Target, methyltransferase type 11 (possibly just one domain of it): MVVEVFKTNVHKEADKNYVIAVIQSQFPHYKVNFDLEDCDKILRVEGVELEAKNIIDYVNCLGYLCIALE

Starting antibody Fv, with heavy chain (HC) and light chain (LC) each numbered sequentially: VH: DVKLVESGGGLVKPGGSLKLSCAASGFTFSSYNMSWVRQTPEKRLEWVAIISSTGSSTYYSDSVKGRFTISRDNAKNTLYLQMSSLKSEDTAMYYCTRGGTYGGGFGKFDYWGQGTSVTVSS VL: DIQMTQSPASLSASVGETVTITCRASGNLYDRLAWYQQKQGKSPQLLVYNADDLADGVPSRFSGSGSGTQYSLKINSLQPEDFGSYYCQHRFFPPVTFGGGTKLEIK

Structure prediction before any mutation:
């Protein structure tokens, strides 16, 4: 079980729901949520064999900033 | 004025190869995702491939995956489609399309070229 | 993969009439749906994106609506230049697909 956390520029609830839906369509077993109250608009993804690069690529392809946090 | 001009189409036998080019002008090419969309003789539109603005990400329809390669040269403002192992089902008008900017998503095909015709026939 | 079902396949109407074309998706698109117009012998042109956002230069007689899996394109007071083919397209995530098209003909 791996957890990765990302800074994003996702601001709207509707855009959050879209990004979550895309990630879950590609990885149905991942747990995905956002903290939009955080100034960094935190995306948190939890799953088995999760690779941060794949999440970054998907989110960037959808048109949003996505930077891995340590 | 945004302009997309496709070239490289023609008649080819099954199993053959062609390389399509799309010359872009009138916008900052390196800021946009680009795509190929084809229209079959039956007038159906089929997405073929998309490439991110930097070229770092590529996506293909299942019907062309493994046979076609999308690429771009941002220094020359040119989009390419290398087609190999061509089948009769690949017969279509091939359009170069401009997608969204980085940060603007994909699949918003706001400008289309005139198309280049590819015919795959014995 | 999300499949798009577009209806009707063809439609006859007179100048001045109002028509509606519909598109159903096999899954929720989160409003990531576009409409294109293709006039005879021309390349497709973007009309609507994100379900209801008109592209630049598109007349206000065109409007998109819908959400989830059901979307519509409405053309009020048809003009002679509006006859041609119309296609919906999802932009949820690759692979993207187009609807089968609707040919709009003058009655």

The structures and changes in binding described here were all computed, and none was measured.

## Mutant 1: LC Tyr30

With LC tyrosine 30 swapped to methionine, the modelled interface deteriorated relative to the starting design, which remained the reference. In CDR-L1, the tyrosine had rested against Asn17, Tyr18 and Ala21 on a target helix. Methionine lost Ala21, suggesting that a flexible chain covered this patch less well than a flat ring.

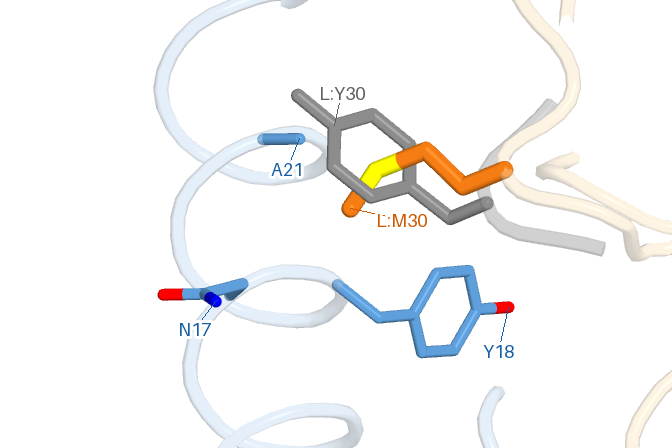
LC tyrosine 30 to methionine beside target Asn17, Tyr18 and Ala21, with the old side chain gray, the new one orange and the target blue. Here and below, any dashes link polar atoms that lie close in one sampled model; the discussion ignores those that don't recur across predictions.

## Mutant 2: HC Gly103

Swapping HC glycine 103 to tyrosine left the modelled interface about level. This CDR-H3 glycine had only grazed Gly63 and Tyr64 in a target loop, whereas the new ring lay against Leu65. The extra bulk fitted but brought no clear benefit, and glycine stayed.

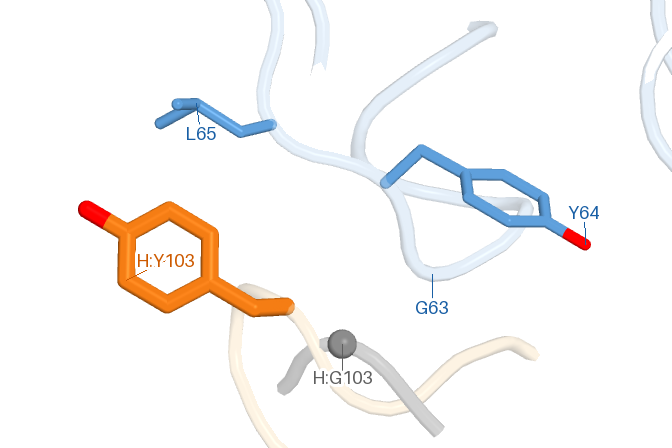
HC glycine 103 to tyrosine, with target Gly63, Tyr64 and Leu65.

## Mutant 3: LC Phe92

The modelled interface deteriorated when LC phenylalanine 92, in CDR-L3, was changed to tryptophan. Phenylalanine had covered target Tyr18, Ala21 and Val22, with a backbone hydrogen bond to Tyr18. Tryptophan kept that bond but traded Ala21 for Ser25, so the larger ring probably sat less snugly against the helix.

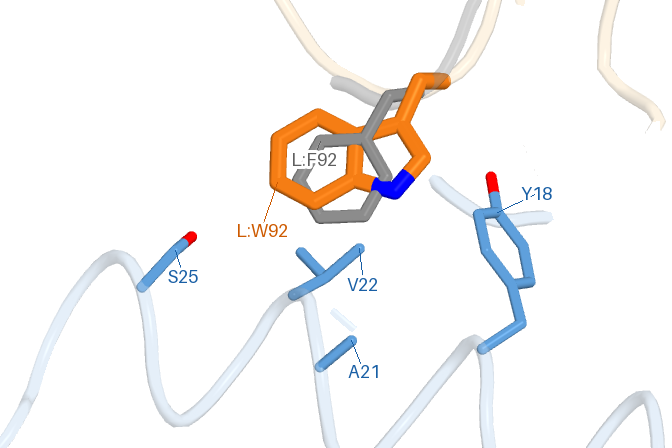
LC phenylalanine 92 to tryptophan, with target Tyr18, Ala21, Val22 and Ser25.

## Mutant 4: LC Tyr30

LC tyrosine 30 to phenylalanine made no real difference to the modelled interface, and the swap was not kept. The ring still met target Asn17, Tyr18 and Ala21, so the hydroxyl appeared dispensable. Elsewhere, HC Ser57 gained a hydrogen bond to target Asp57, while HC Tyr59 came off target Cys61.

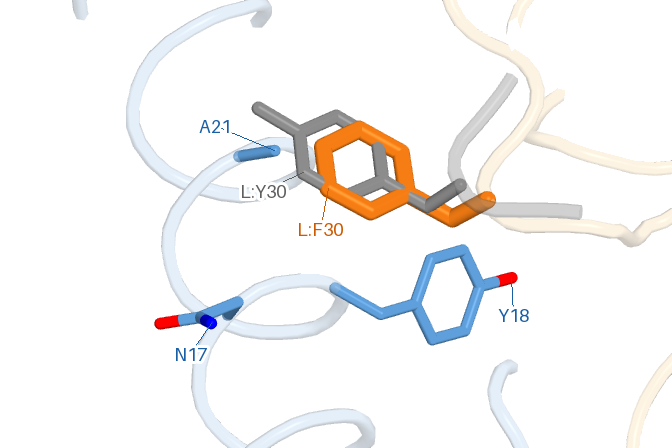
LC tyrosine 30 to phenylalanine, with target Asn17, Tyr18 and Ala21.

## Mutant 5: LC Tyr30

Changing LC tyrosine 30 to tryptophan caused the modelled interface to deteriorate. Tryptophan held on to target Ala21 but lost Asn17 and Tyr18, despite its larger surface, so shape seemed to matter more than area. A new backbone hydrogen bond between HC Phe106 and target Leu62 did not compensate.

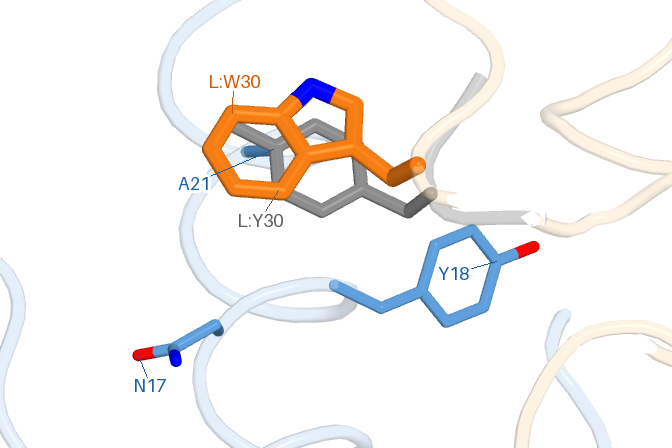
LC tyrosine 30 to tryptophan, with target Asn17, Tyr18 and Ala21.

## Mutant 6: HC Gly105

After HC glycine 105 was swapped to aspartate, the modelled interface was essentially unchanged. Glycine had skimmed target Cys61, Leu62 and Gly63. Aspartate brushed only Leu62, while neighbouring HC Gly104 gained a backbone hydrogen bond to that residue. These shifts may have cancelled out, and the reference kept its glycine.

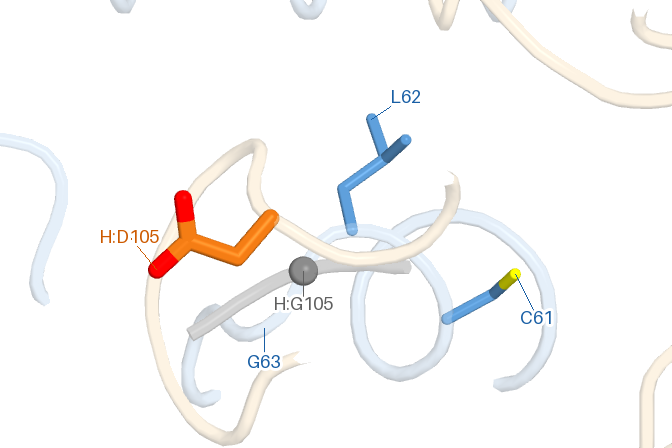
HC glycine 105 to aspartate, with target Cys61, Leu62 and Gly63.

## Mutant 7: HC Gly104

With HC glycine 104 swapped to threonine, the modelled interface improved, and this mutant became the reference. The contacts did not explain why. Glycine had grazed target Gly63, threonine only grazed Leu62 and Gly63, and HC Phe106 lost its packing against Leu62. A beta-branched residue may have steadied this glycine-rich loop, though that was only an inference.

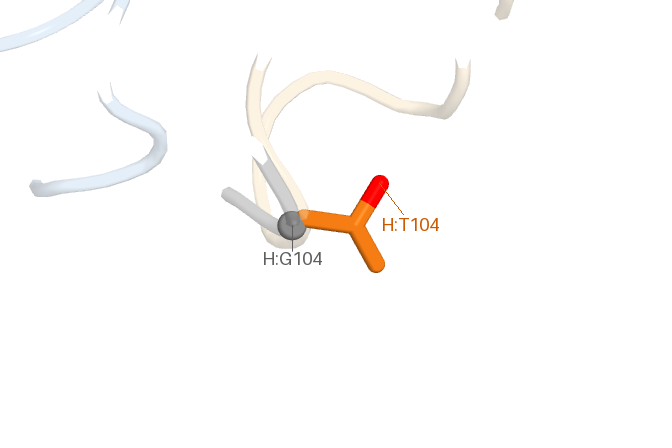
HC glycine 104 to threonine, with no target residue close enough to be drawn.

## Mutant 8: LC Phe93

LC phenylalanine 93 to threonine made the modelled interface deteriorate sharply against the new reference. This CDR-L3 ring had bridged two target helices, meeting Val22 and Gln26 on one and Tyr58, Cys61 and Leu62 on the other. Threonine just reached Val22, probably leaving a largely hydrophobic site unfilled. LC Pro94 also lost target Cys61, although HC Phe106 regained Leu62.

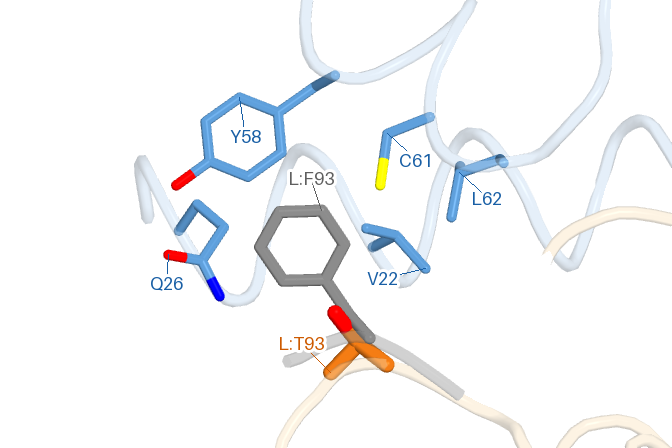
LC phenylalanine 93 to threonine, with target Val22, Gln26, Tyr58, Cys61 and Leu62.

## Mutant 9: LC Arg32

When LC arginine 32 became glutamine, the modelled interface deteriorated. From CDR-L1, arginine had formed a salt bridge with target Asp15, leaned on Tyr18 and hydrogen-bonded to Tyr64. The shorter, neutral glutamine kept only the Tyr18 packing, and LC Pro94 lost target Cys61. The missing polar links were the likely cost.

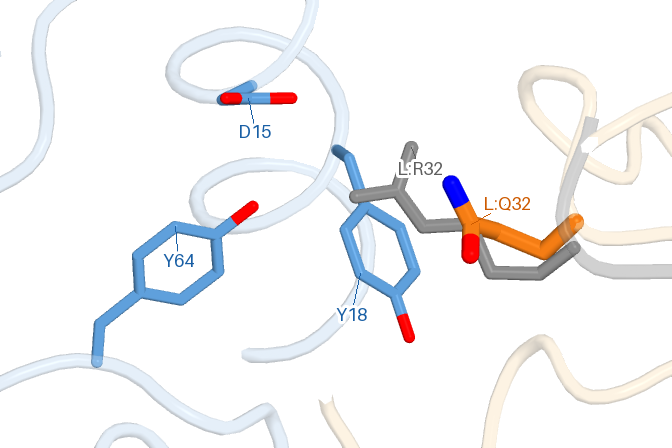
LC arginine 32 to glutamine, with target Asp15, Tyr18 and Tyr64.

## Mutant 10: HC Tyr102

When HC tyrosine 102 became phenylalanine, the modelled interface improved. This CDR-H3 tyrosine had made only glancing contact with target Asn60, Gly63, Tyr64 and Leu65, whereas phenylalanine settled firmly against the same residues. Removing a hydroxyl that needed room and a polar partner plausibly let the ring move closer. The mutant, which also carried HC Thr104, became the reference.

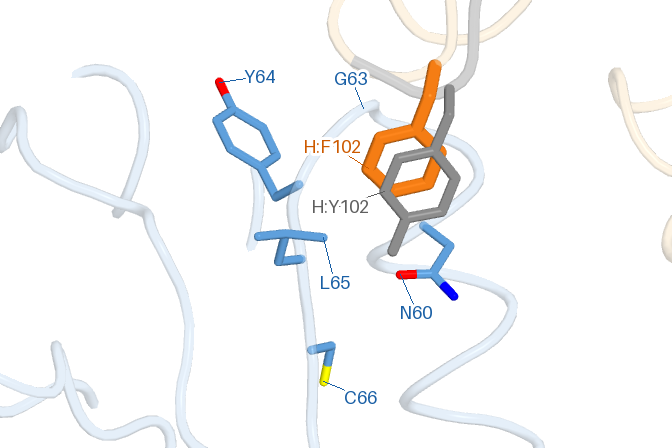
HC tyrosine 102 to phenylalanine, with target Asn60, Gly63, Tyr64, Leu65 and Cys66.

## Mutant 11: LC Arg32

The modelled interface deteriorated severely with LC arginine 32 swapped to asparagine. Like glutamine, it stayed against target Tyr18 but lost Asp15 and Tyr64, presumably lacking both reach and charge.

CDR-H3 also changed its backbone hydrogen bonds: HC Gly103 gained one to target Gly63, and HC Phe106 switched from target Cys61 to Leu62. HC Phe102 lost target Asn60, and LC Tyr30 lost target Asn17.

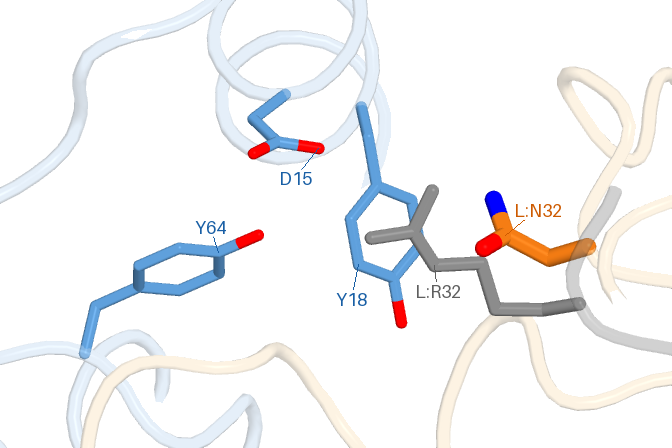
LC arginine 32 to asparagine, with target Asp15, Tyr18 and Tyr64.

## Mutant 12: HC Tyr59

Swapping HC tyrosine 59 to glutamate led the modelled interface to deteriorate markedly. The CDR-H2 ring had lain against target Cys61, but glutamate found no lasting contact. LC Phe93 lost Cys61 as well, and HC Phe102 lost target Gly63. A carboxylate probably suited this nonpolar spot poorly, especially with the target's acidic Asp57 nearby.

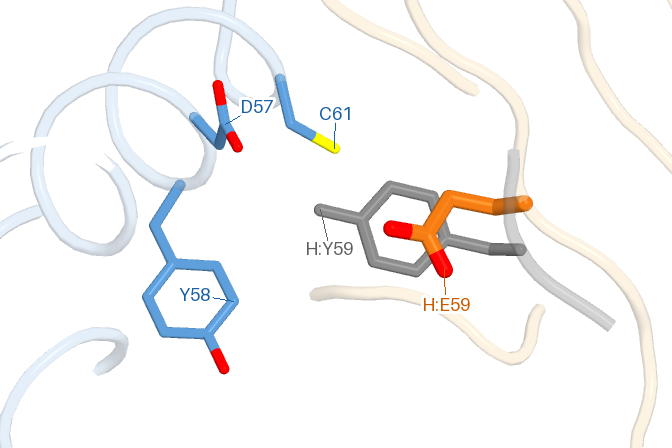
HC tyrosine 59 to glutamate, with target Asp57, Tyr58 and Cys61.

## Mutant 13: HC Gly105

HC glycine 105 to serine made the modelled interface deteriorate badly. Serine lost glycine's light contact with target Cys61, Leu62 and Gly63. HC Phe106 gave up its backbone hydrogen bond to target Cys61 while gaining packing against Leu62, and HC Phe102 lost target Gly63.

Since aspartate had been tolerated here, a strict need for glycine was not the explanation. The loop may have become less accommodating after the swaps at HC 102 and 104, but this was not tested.

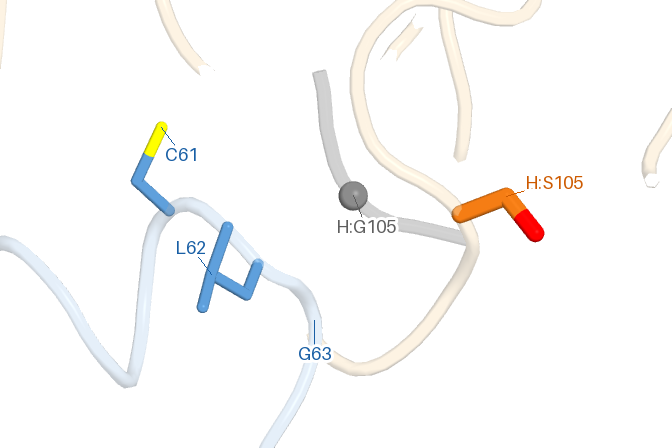
HC glycine 105 to serine, with target Cys61, Leu62 and Gly63.

## Mutant 14: LC Phe92

With LC phenylalanine 92 changed to methionine, the modelled interface deteriorated steeply. The backbone hydrogen bond to target Tyr18 survived, as did packing against Tyr18 and Val22, but Ala21 was uncovered. HC Phe102 also lost target Gly63, and LC Pro94 lost target Cys61. Hydrophobicity alone apparently could not replace the ring.

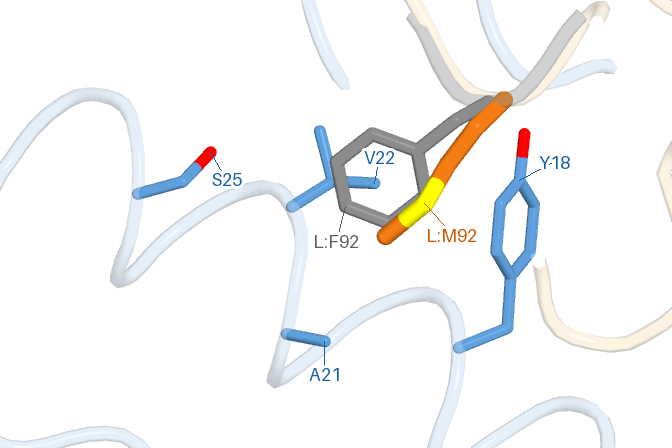
LC phenylalanine 92 to methionine, with target Tyr18, Ala21, Val22 and Ser25.

## Mutant 15: LC Phe92

The swap of LC phenylalanine 92 to isoleucine made the modelled interface deteriorate greatly. Isoleucine kept the backbone hydrogen bond and packing with target Tyr18 but missed Ala21 and Val22, probably because the branched chain was too short. Across the interface, HC Phe102 slipped off target Gly63 and Tyr64.

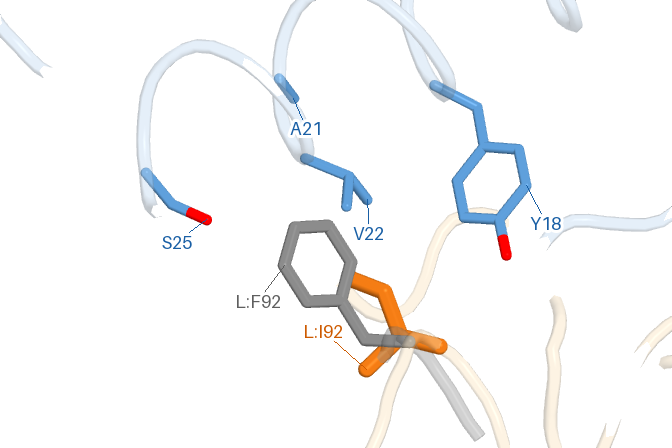
LC phenylalanine 92 to isoleucine, with target Tyr18, Ala21, Val22 and Ser25.

## Mutant 16: LC Tyr30

LC tyrosine 30 to phenylalanine, now made alongside HC Phe102 and HC Thr104, left the modelled interface much as it was. Either ring covered target Asn17, Tyr18 and Ala21, again suggesting that the hydroxyl added little. The reference retained tyrosine.

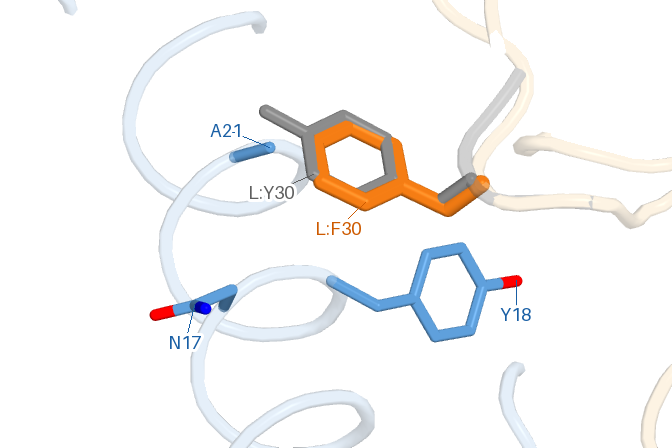
LC tyrosine 30 to phenylalanine, with target Asn17, Tyr18 and Ala21.

## Mutant 17: LC Phe92

Changing LC phenylalanine 92 to aspartate made the modelled interface deteriorate drastically. The mutant could not be placed reliably on the target, so its contacts were unknown. Putting a small, charged group where a ring had covered target Tyr18, Ala21 and Val22 would be expected to sacrifice packing and carry a desolvation cost.

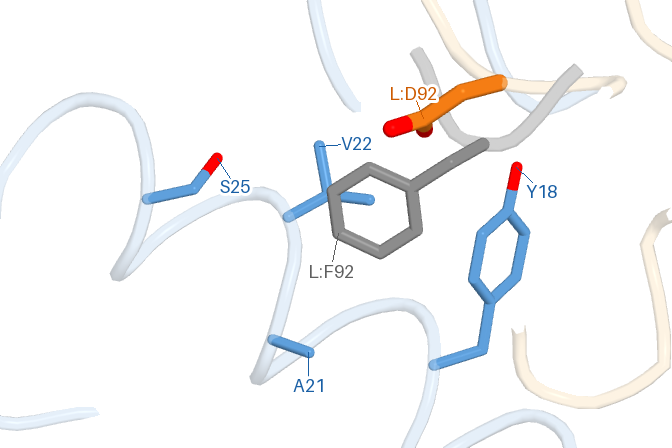
LC phenylalanine 92 to aspartate, laid onto the earlier design's pose, with target Tyr18, Ala21, Val22 and Ser25.

## Mutant 18: LC Arg32

When LC arginine 32 was swapped to histidine, the modelled interface deteriorated heavily. Histidine still met target Tyr18 but lost the Asp15 salt bridge and the Tyr64 hydrogen bond, while HC Phe102 lost target Gly63. Being shorter and mostly neutral, it seemed to share the limitations of glutamine and asparagine.

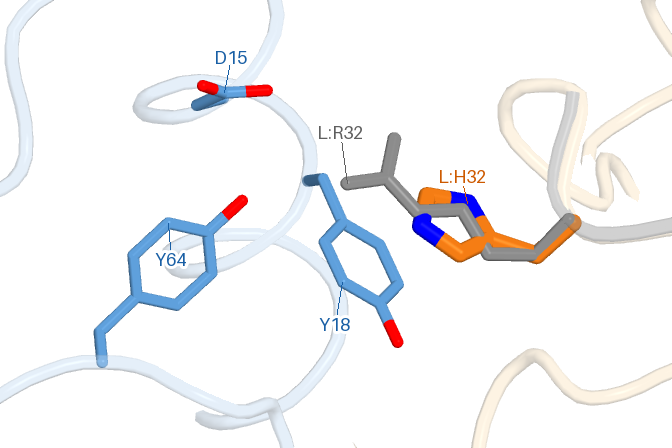
LC arginine 32 to histidine, with target Asp15, Tyr18 and Tyr64.

## What the predictions favored

The best design was mutant 10, carrying HC glycine 104 to threonine and HC tyrosine 102 to phenylalanine. Its modelled interface was confidently predicted and had improved greatly over the start.

Final sequence: VH: DVKLVESGGGLVKPGGSLKLSCAASGFTFSSYNMSWVRQTPEKRLEWVAIISSTGSSTYYSDSVKGRFTISRDNAKNTLYLQMSSLKSEDTAMYYCTRGGTFGTGFGKFDYWGQGTSVTVSS VL: DIQMTQSPASLSASVGETVTITCRASGNLYDRLAWYQQKQGKSPQLLVYNADDLADGVPSRFSGSGSGTQYSLKINSLQPEDFGSYYCQHRFFPPVTFGGGTKLEIK

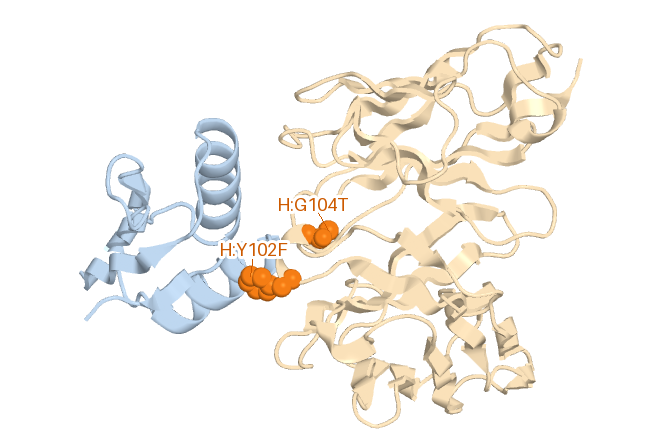
The whole final complex, with the target pale blue, the binder pale orange and the side chains that differ from the start as orange spheres.

Along the target helix bearing Tyr18, the predictions favored six-membered aromatic rings that also covered Ala21: tyrosine or phenylalanine at LC 30, and phenylalanine at LC 92. LC Phe93 supplied the large hydrophobic group between the helices, and LC Arg32 supplied the length and positive charge to link target Asp15 and Tyr64.

Around target Cys61, the favored arrangement was a ring at HC 59, joined by LC Pro94 and HC Phe106, neither of which was varied. The adjoining target loop preferred phenylalanine to tyrosine at HC 102. Threonine helped at HC 104 for unclear reasons, and glycine remained the safest choice at HC 105.

The swaps to avoid were tryptophan or methionine at LC 30 and 92, isoleucine at LC 92, acidic residues at LC 92 or HC 59, threonine at LC 93, serine at HC 105, and shorter, neutral replacements for LC Arg32.